The surface to be covered on this SnoaL-like protein is made of a helix, a neighboring strand and nearby loops, and it mixes hydrophobic side chains with charged ones. The binder is a nanobody (VHH), whose three variable loops are called CDR1, CDR2 and CDR3. All structures and outcomes here are computed predictions, untested by experiment.

Target sequence: MRTPTETMTAYFEGWQRHDAESLRDVLADDVVFDGPMGHVEGVDDNVKSLHGLLSIVTDVTIRQVFADGPDVCTIYDLHTTETDAPMLTVNWAHVVEGRARTIRAIFDPRPLVG

Starting nanobody: QVQLQESGGGLVQPGGSLRLSCAASGFTFRNHGLSWVRQAPGEGREWVSGIFGEIDIKDYADSVKGRFTIARDNVKNTLYLLMDSLKSDDTAVYYCAKYGPFIFSRGLGNIQSWGQGTQVTVSS

Here is the predicted structure of the unmutated complex.
């Protein structure tokens, strides 16, 4: 059984590989994502959304990881083709049985929305 | 300053075809999911079709699958709905709708902006 930290390490390794389909194995079937740009329920829709986002990502640089039991908070720089500066982002995940069950993203969306 | 303006509606006979257009501005068009939503007289809004991501992942409601085609032109910032084999049940106001960037979503829950709609009437 993957620990919460191991689960989220695998998650961000999938981002770094641009491999949205591999994320099915680290997301719960009923995963819920919340962020500044929307709310997405279920693994299929989350993987489809990740295909779109990963198509513009050029680099992910992890700054810090904090974990407390099932909760993992990852602070990272997100580099995209659509933004001049990296976007400081926080991913707060709640992990159940080696899979992320909830993910909340916290960042300033203004560079991407317009 | 998001703007969505539909056109191309009209009166058509059953079995006929129409192409709807939605001119869009005020956002990075290629990064946002877009959909067509319709509302028949006296009914709620029904999600019809969506197009998502830069690779144009397309999805359709069961009621229109095989008859309707969604497409977009990222140079002209225009969304299209090609409607073939039209039925009287397709009579509705058709709305263009915009999602947040990089959100894949079936249905109405994540829609951020709406156009004013264009009327499609299928009548013998």
């Amino acid at each position: 059984m993957r620990t919460p930290t191991e689960t989220m390490t695998a998650y961000f390794e999938g981002w770094q590989r641009h491999d949205a389909e591999s994320l099915r194995d680290v997301l719960a079937d009923d995963v819920v994502f919340d962020g500044p740009m929307g709310h997405v329920e279920g693994v299929d829709d989350n993987v489809k959304s990740l295909h779109g986002l990963l198509s513009i990502v050029t680099d992910v640089t992890i700054r810090q990881v904090f974990a407390d039991g099932p909760d993992v908070c990852t602070i990272y720089d997100l580099h995209t083709t659509e933004t001049d500066a990296p976007m400081l982002t926080v991913n707060w995940a709640h992990v159940v049985e080696g899979r992320a069950r909830t993910i909340r993203a916290i960042f300033d969306p203004r560079p991407l929305v317009g | 300053q998001v703007q969505l303006q539909e056109s191309g509606g009209g009166l058509v006979q059953p079995g006929g075809s129409l192409r709807l257009s939605c001119a869009a501005s005020g956002f990075t068009f290629r990064n946002h999911g877009l959909s067509w939503v319709r509302q028949a007289p006296g009914e709620g809004r029904e999600w019809v079709s969506g197009i998502f991501g830069e690779i144009d992942i397309k999805d359709y409601a069961d009621s229109v699958k095989g008859r309707f085609t969604i497409a977009r032109d990222n140079v002209k910032n225009t969304l299209y709905l090609l409607m073939d084999s039209l039925k009287s049940d397709d009579t509705a106001v058709y709305y263009c709708a915009k999602y947040g960037p990089f959100i894949f979503s079936r249905g109405l829950g994540n829609i951020q902006s709406w156009g004013q709609g264009t009327q499609v009437t299928v009548s013998s």

Residues are numbered sequentially along each chain, with no antibody numbering scheme. Every edit is in the binder, and each variant is built from and compared with the working design, the best one so far. The starting nanobody has no reliably predicted position on the target.

## Variant 1: I103G

What happens when I103G removes a branched, hydrophobic side chain from CDR3?

Result: The predicted effect is negative. Neither version can be placed reliably, so contacts offer no explanation, though glycine may cost both nonpolar surface and loop stiffness. Ile103 stays.

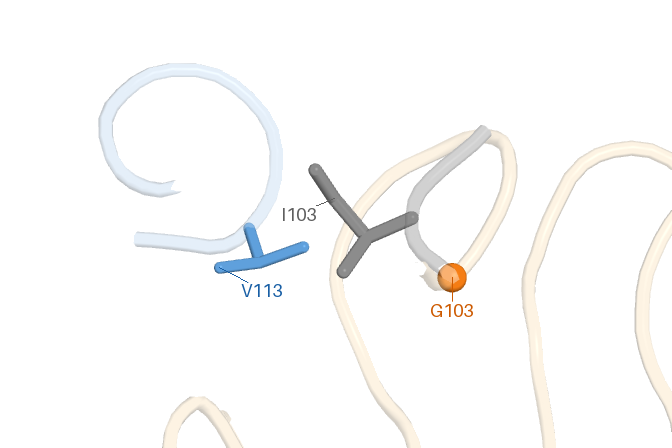
I103G near target Val113, with the old binder laid onto the new pose; in close-ups the old side chain is gray, the new one orange and target residues blue. Each close-up shows one of several predicted models, with close polar atoms joined by dashes; some don't hold up in repeat predictions, and the text doesn't count them.

## Variant 2: F104L

Can leucine stand in for an aromatic ring in CDR3, as in F104L?

Result: The calculation disfavors the swap, and Phe104 remains. The pose is still uncertain, but the outcome suggests that hydrophobic character alone is not enough here.

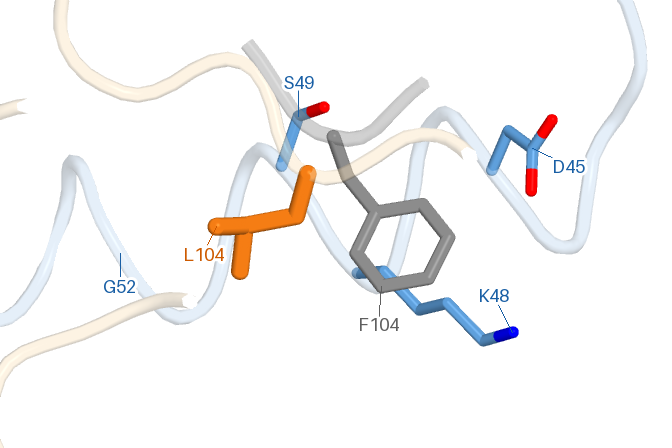
F104L beside target Asp45, Lys48, Ser49 and Gly52.

## Variant 3: E54D

Does it matter if E54D shortens an acidic side chain in CDR2?

Result: The predicted effect is about neutral. Binder Asp54 rests against target Ser55, but this contact brings no clear advantage, so Glu54 is retained.

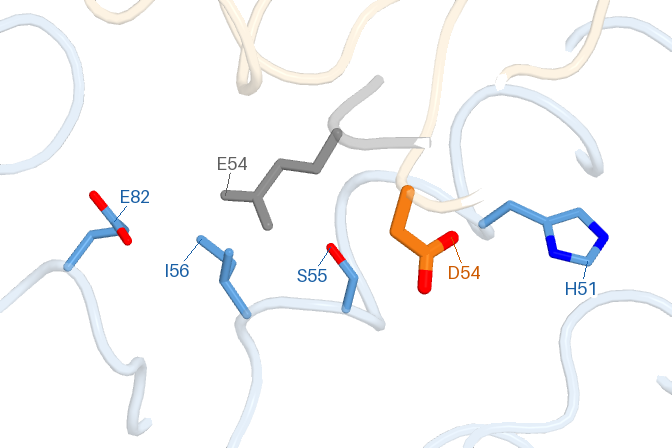
E54D with target His51, Ser55, Ile56 and Glu82.

## Variant 4: G100S+F102L+I103K

How does CDR3 respond to G100S+F102L+I103K, which adds a hydroxyl, removes a ring and introduces a positive charge?

Result: The combination is disfavored by the calculation and dropped. With three edits together and no dependable pose, the cause cannot be assigned.

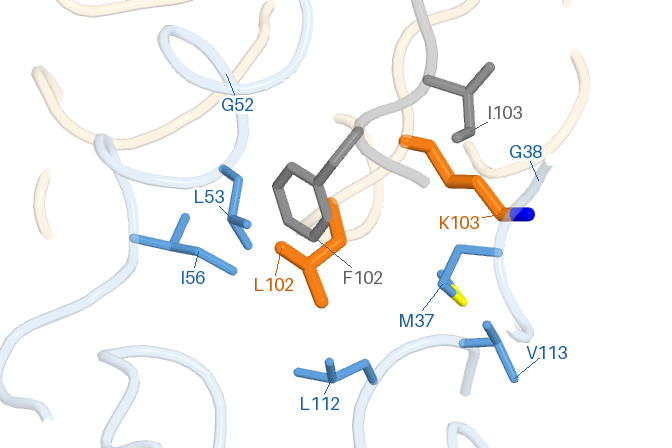
F102L+I103K among target residues including Met37, Leu53, Ile56 and Val113.

## Variant 5: G109R

What if G109R replaces a CDR3 glycine with a long, positively charged arginine?

Result: The predicted effect is positive, and the edit enters the working design. The nanobody now adopts a defined pose, with its Arg109 against target His39. The new side chain may help directly, or replacing glycine may restrain the loop.

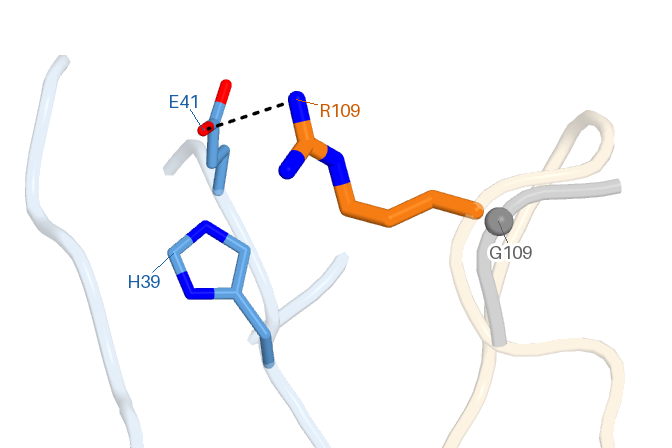
G109R near target His39 and Glu41.

## Variant 6: F102L+F104R+R106N

What follows when F102L+F104R+R106N removes two rings from CDR3 and relocates a positive charge?

Result: The calculation strongly disfavors this set, which is discarded. In the working design, Phe102 lies against target Gly52, Leu53 and Ile56. Binder Phe104 covers target Asp45, Lys48 and Ser49, while binder Arg106 forms a salt bridge with that same aspartate. The variant has no reliable pose, plausibly because it alters three contact points on the helix at once.

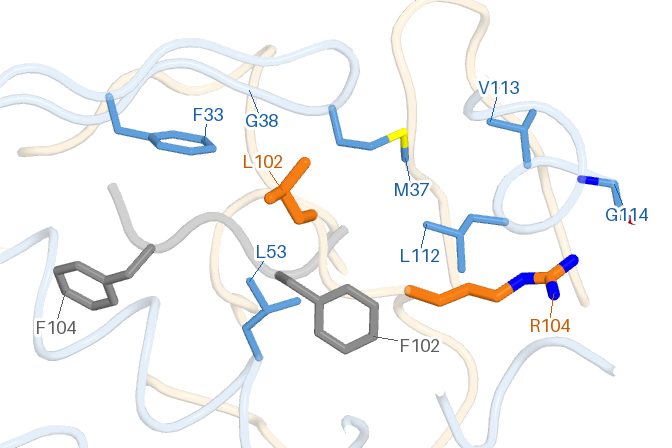
F102L+F104R with target residues including Phe33, Met37, Leu53 and Leu112.

## Variant 7: F52L

How does F52L, an exchange of phenylalanine for the smaller leucine in CDR2, fare?

Result: The predicted effect is large and positive, so Leu52 is carried forward. Binder Phe52 makes no consistent contact, whereas leucine sits against target Ser49. Binder Ile57 also reaches target His51, and binder Arg106 adds packing and a backbone hydrogen bond with target Asp45. Although binder Phe104 stops packing against Ser49, the smaller residue seems to let both loops settle better on the helix.

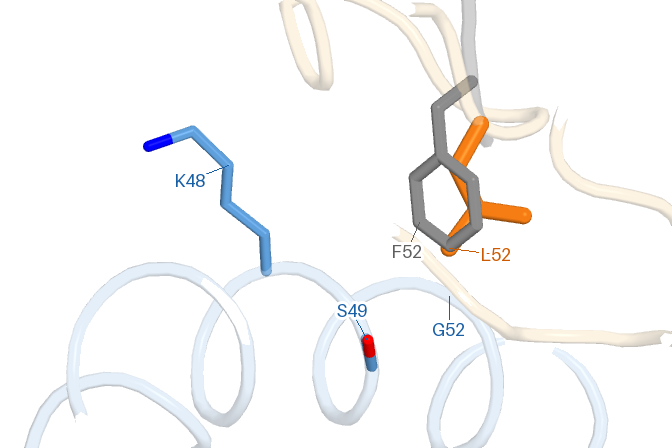
F52L beside target Lys48, Ser49 and Gly52.

## Variant 8: G107N

What does G107N do by giving a CDR3 glycine position an amide side chain?

Result: This edit is favored by the calculation and kept. Binder Gly107 has no stable partner, but Asn107 hydrogen-bonds to Glu41 on the target strand. An amide is a natural donor to a carboxylate, which likely explains the gain. Binder Phe102 also picks up target Met37, while binder Arg109 leaves target His39.

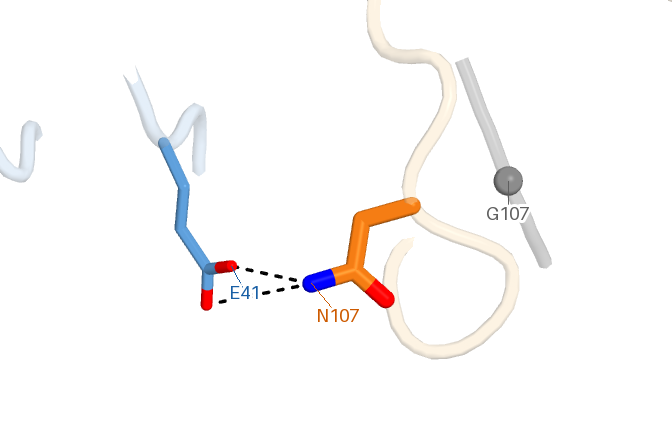
G107N next to target Glu41.

## Variant 9: N110R

With target Glu41 nearby, what comes of adding a positive charge to CDR3 through N110R?

Result: The predicted effect is strongly negative, and Asn110 stays. The asparagine touches target His39 and hydrogen-bonds to its backbone. Arginine still touches His39 but trades the hydrogen bond for a salt bridge with Glu41. That trade does not readily explain so large a drop; arginine's bulk or charge may be hard to accommodate.

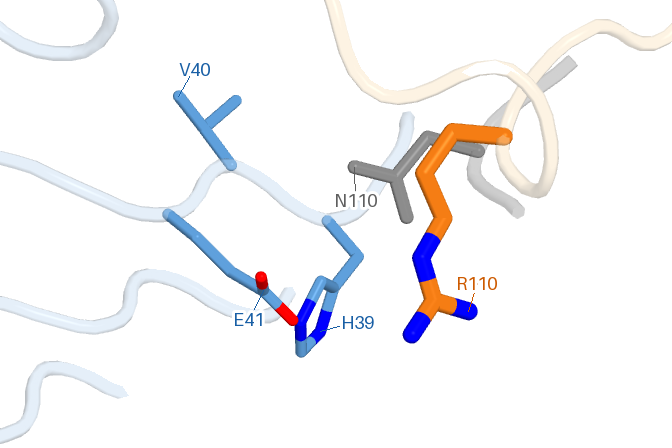
N110R alongside target His39, Val40 and Glu41.

## Variant 10: F104Y

How much difference does one hydroxyl make when F104Y adds it to a CDR3 ring?

Result: The calculation strongly disfavors tyrosine, so phenylalanine remains. Both rings contact target Asp45 and Lys48, and both residues make a backbone hydrogen bond to target Ser49. Elsewhere, binder Asp59 stops packing against Lys48, while binder Arg30 gains a salt bridge with target Glu82. The hydroxyl may disturb the fit around Lys48, though the contacts leave the size of the penalty unexplained.

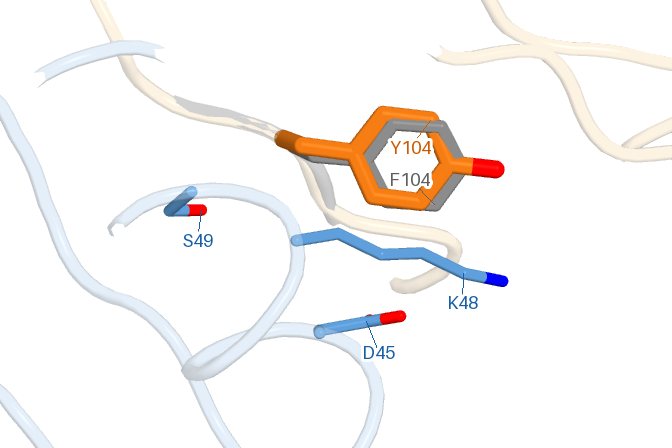
F104Y with target Asp45, Lys48 and Ser49.

## Variant 11: L52N+D59Y+F104D

What happens when L52N+D59Y+F104D makes two hydrophobic positions polar and turns a CDR2 acid aromatic?

Result: The predicted effect is strongly negative, and none of the edits is kept. The nanobody can no longer be placed with confidence. Possible causes include losing binder Leu52's packing against target Ser49, breaking binder Asp59's salt bridge with target Lys48, and putting an acid near target Asp45. This variant cannot separate them.

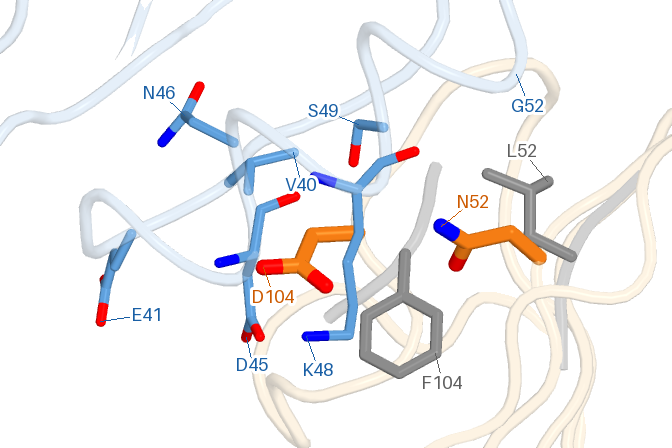
L52N+F104D laid onto the earlier design's pose, near target Asp45, Lys48, Ser49 and Gly52.

## Variant 12: N31F+I55G+Y99L

Where does N31F+I55G+Y99L, with one edit in each CDR, leave the design?

Result: The trio is favored by the calculation, and all three join the working design. Binder Asn31 only grazes target Glu82, whereas Phe31 packs against it and neighboring Arg30 gains a salt bridge to it. Binder positions 55 and 99 have no lasting target contact before or after. CDR1 thus shows the visible change, but the credit belongs to the set.

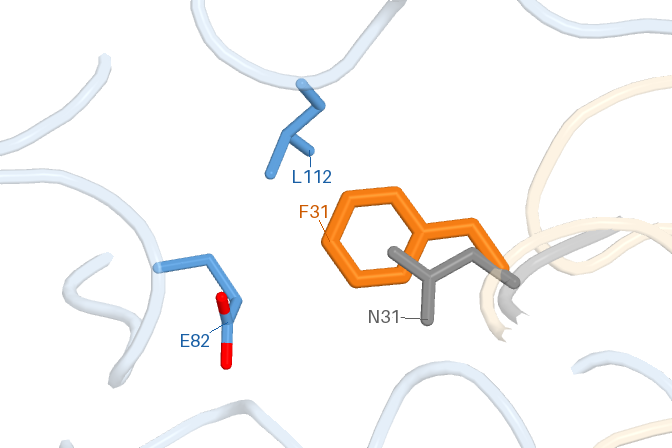
N31F near target Glu82 and Leu112.

## Variant 13: L52Y

Does a larger side chain with a polar tip suit CDR2 in L52Y?

Result: The calculation disfavors it by a wide margin, and Leu52 is retained. Either residue contacts target Ser49 and Gly52. The variant even adds contacts, from binder Phe102 to target Leu112 and from binder Arg109 to target His39. Since phenylalanine also fares much worse than leucine here, a ring is probably too bulky this close to the helix.

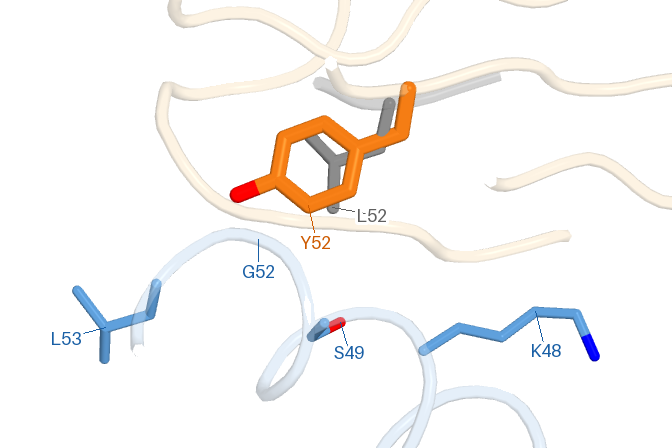
L52Y beside target Lys48, Ser49, Gly52 and Leu53.

## Variant 14: F104T

What about F104T, which puts a small, branched, polar residue in CDR3?

Result: A large negative effect is predicted, and the edit is dropped. Threonine preserves the contact with target Lys48 and the backbone hydrogen bond to target Ser49, but no longer covers target Asp45. Binder Arg106 loses its salt bridge to that aspartate, binder Asp59 comes close to its like charge, and binder Ile103 parts from target Met37. A new hydrogen bond from binder Ser105 to Asp45 apparently cannot compensate.

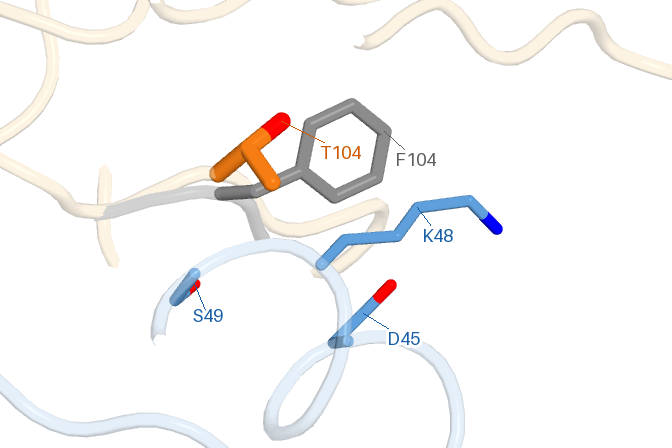
F104T near target Asp45, Lys48 and Ser49.

## Variant 15: N110Q

Does the length of a CDR3 amide matter when N110Q extends it by one carbon?

Result: The calculation is essentially indifferent, and Asn110 stays. Glutamine still lies against target His39 but lacks the hydrogen bond to its backbone. That bond therefore looks dispensable, which points to size or charge as arginine's problem at this position.

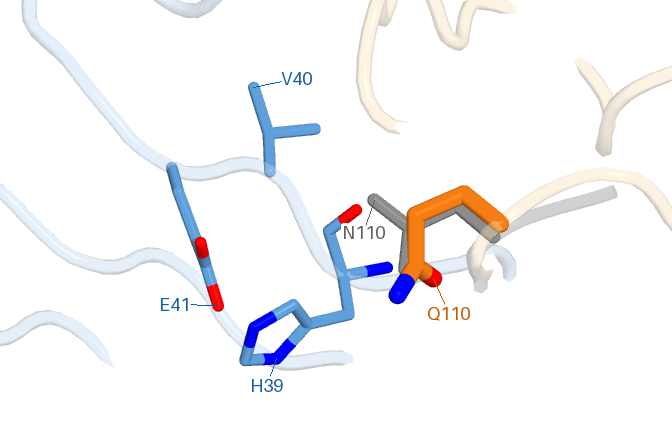
N110Q alongside target His39, Val40 and Glu41.

## Variant 16: F104D

How does F104D behave alone, without accompanying CDR2 edits?

Result: It is strongly disfavored by the calculation, and Phe104 remains. The variant has no trustworthy pose. Aspartate could in principle pair with target Lys48, but it gives up the ring's packing surface and is probably repelled by target Asp45.

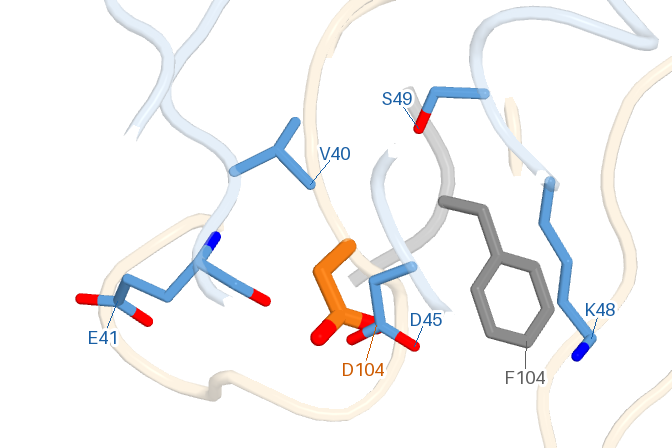
F104D laid onto the earlier design's pose, near target Glu41, Asp45, Lys48 and Ser49.

## What this target wants

The best design overall comes from variant 12 and carries N31F+F52L+I55G+Y99L+G107N+G109R. The calculation strongly favors it over the start and models its interface with confidence.

Final nanobody: QVQLQESGGGLVQPGGSLRLSCAASGFTFRFHGLSWVRQAPGEGREWVSGILGEGDIKDYADSVKGRFTIARDNVKNTLYLLMDSLKSDDTAVYYCAKLGPFIFSRNLRNIQSWGQGTQVTVSS

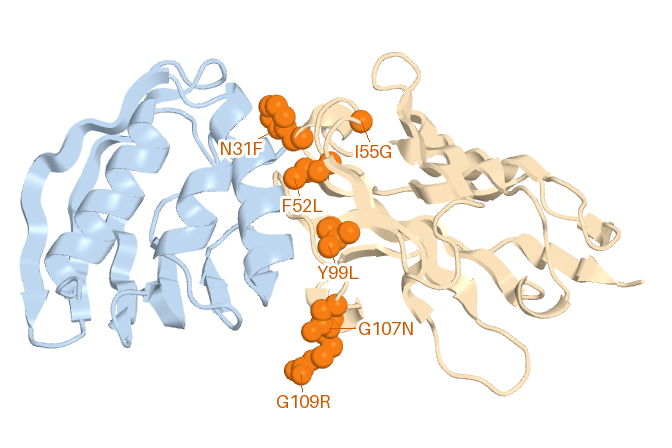
The whole final complex, with the target pale blue, the binder pale orange and side chains that differ from the start as orange spheres.

The predictions favor a hydrophobic stretch in CDR3. Binder Pro101, Phe102 and Ile103 gather around target Met37, with Phe102 extending to target Leu53 and Ile56. Binder position 104 prefers phenylalanine, lying across target Asp45 and Lys48; leucine, tyrosine, threonine and aspartate are each disfavored. In CDR2, position 52 suits leucine against target Ser49 and Gly52, while binder Ile57 meets target Lys48 and His51.

Around this center, the favored design matches target charges with polar partners: binder Arg30 with target Glu82, and likewise Asp59 with Lys48, Arg106 with Asp45 and Asn107 with Glu41. Of these, only Asn107 is tested by a single edit. Binder position 110 accepts either amide beside target His39, and arginine is favored over glycine at 109, although its contact does not persist.

The predictions argue against rings at binder position 52, glycine at 103, replacing Phe104, and arginine at 110. An added salt bridge or contact does not by itself make a variant favored, and side-chain fit appears to matter more.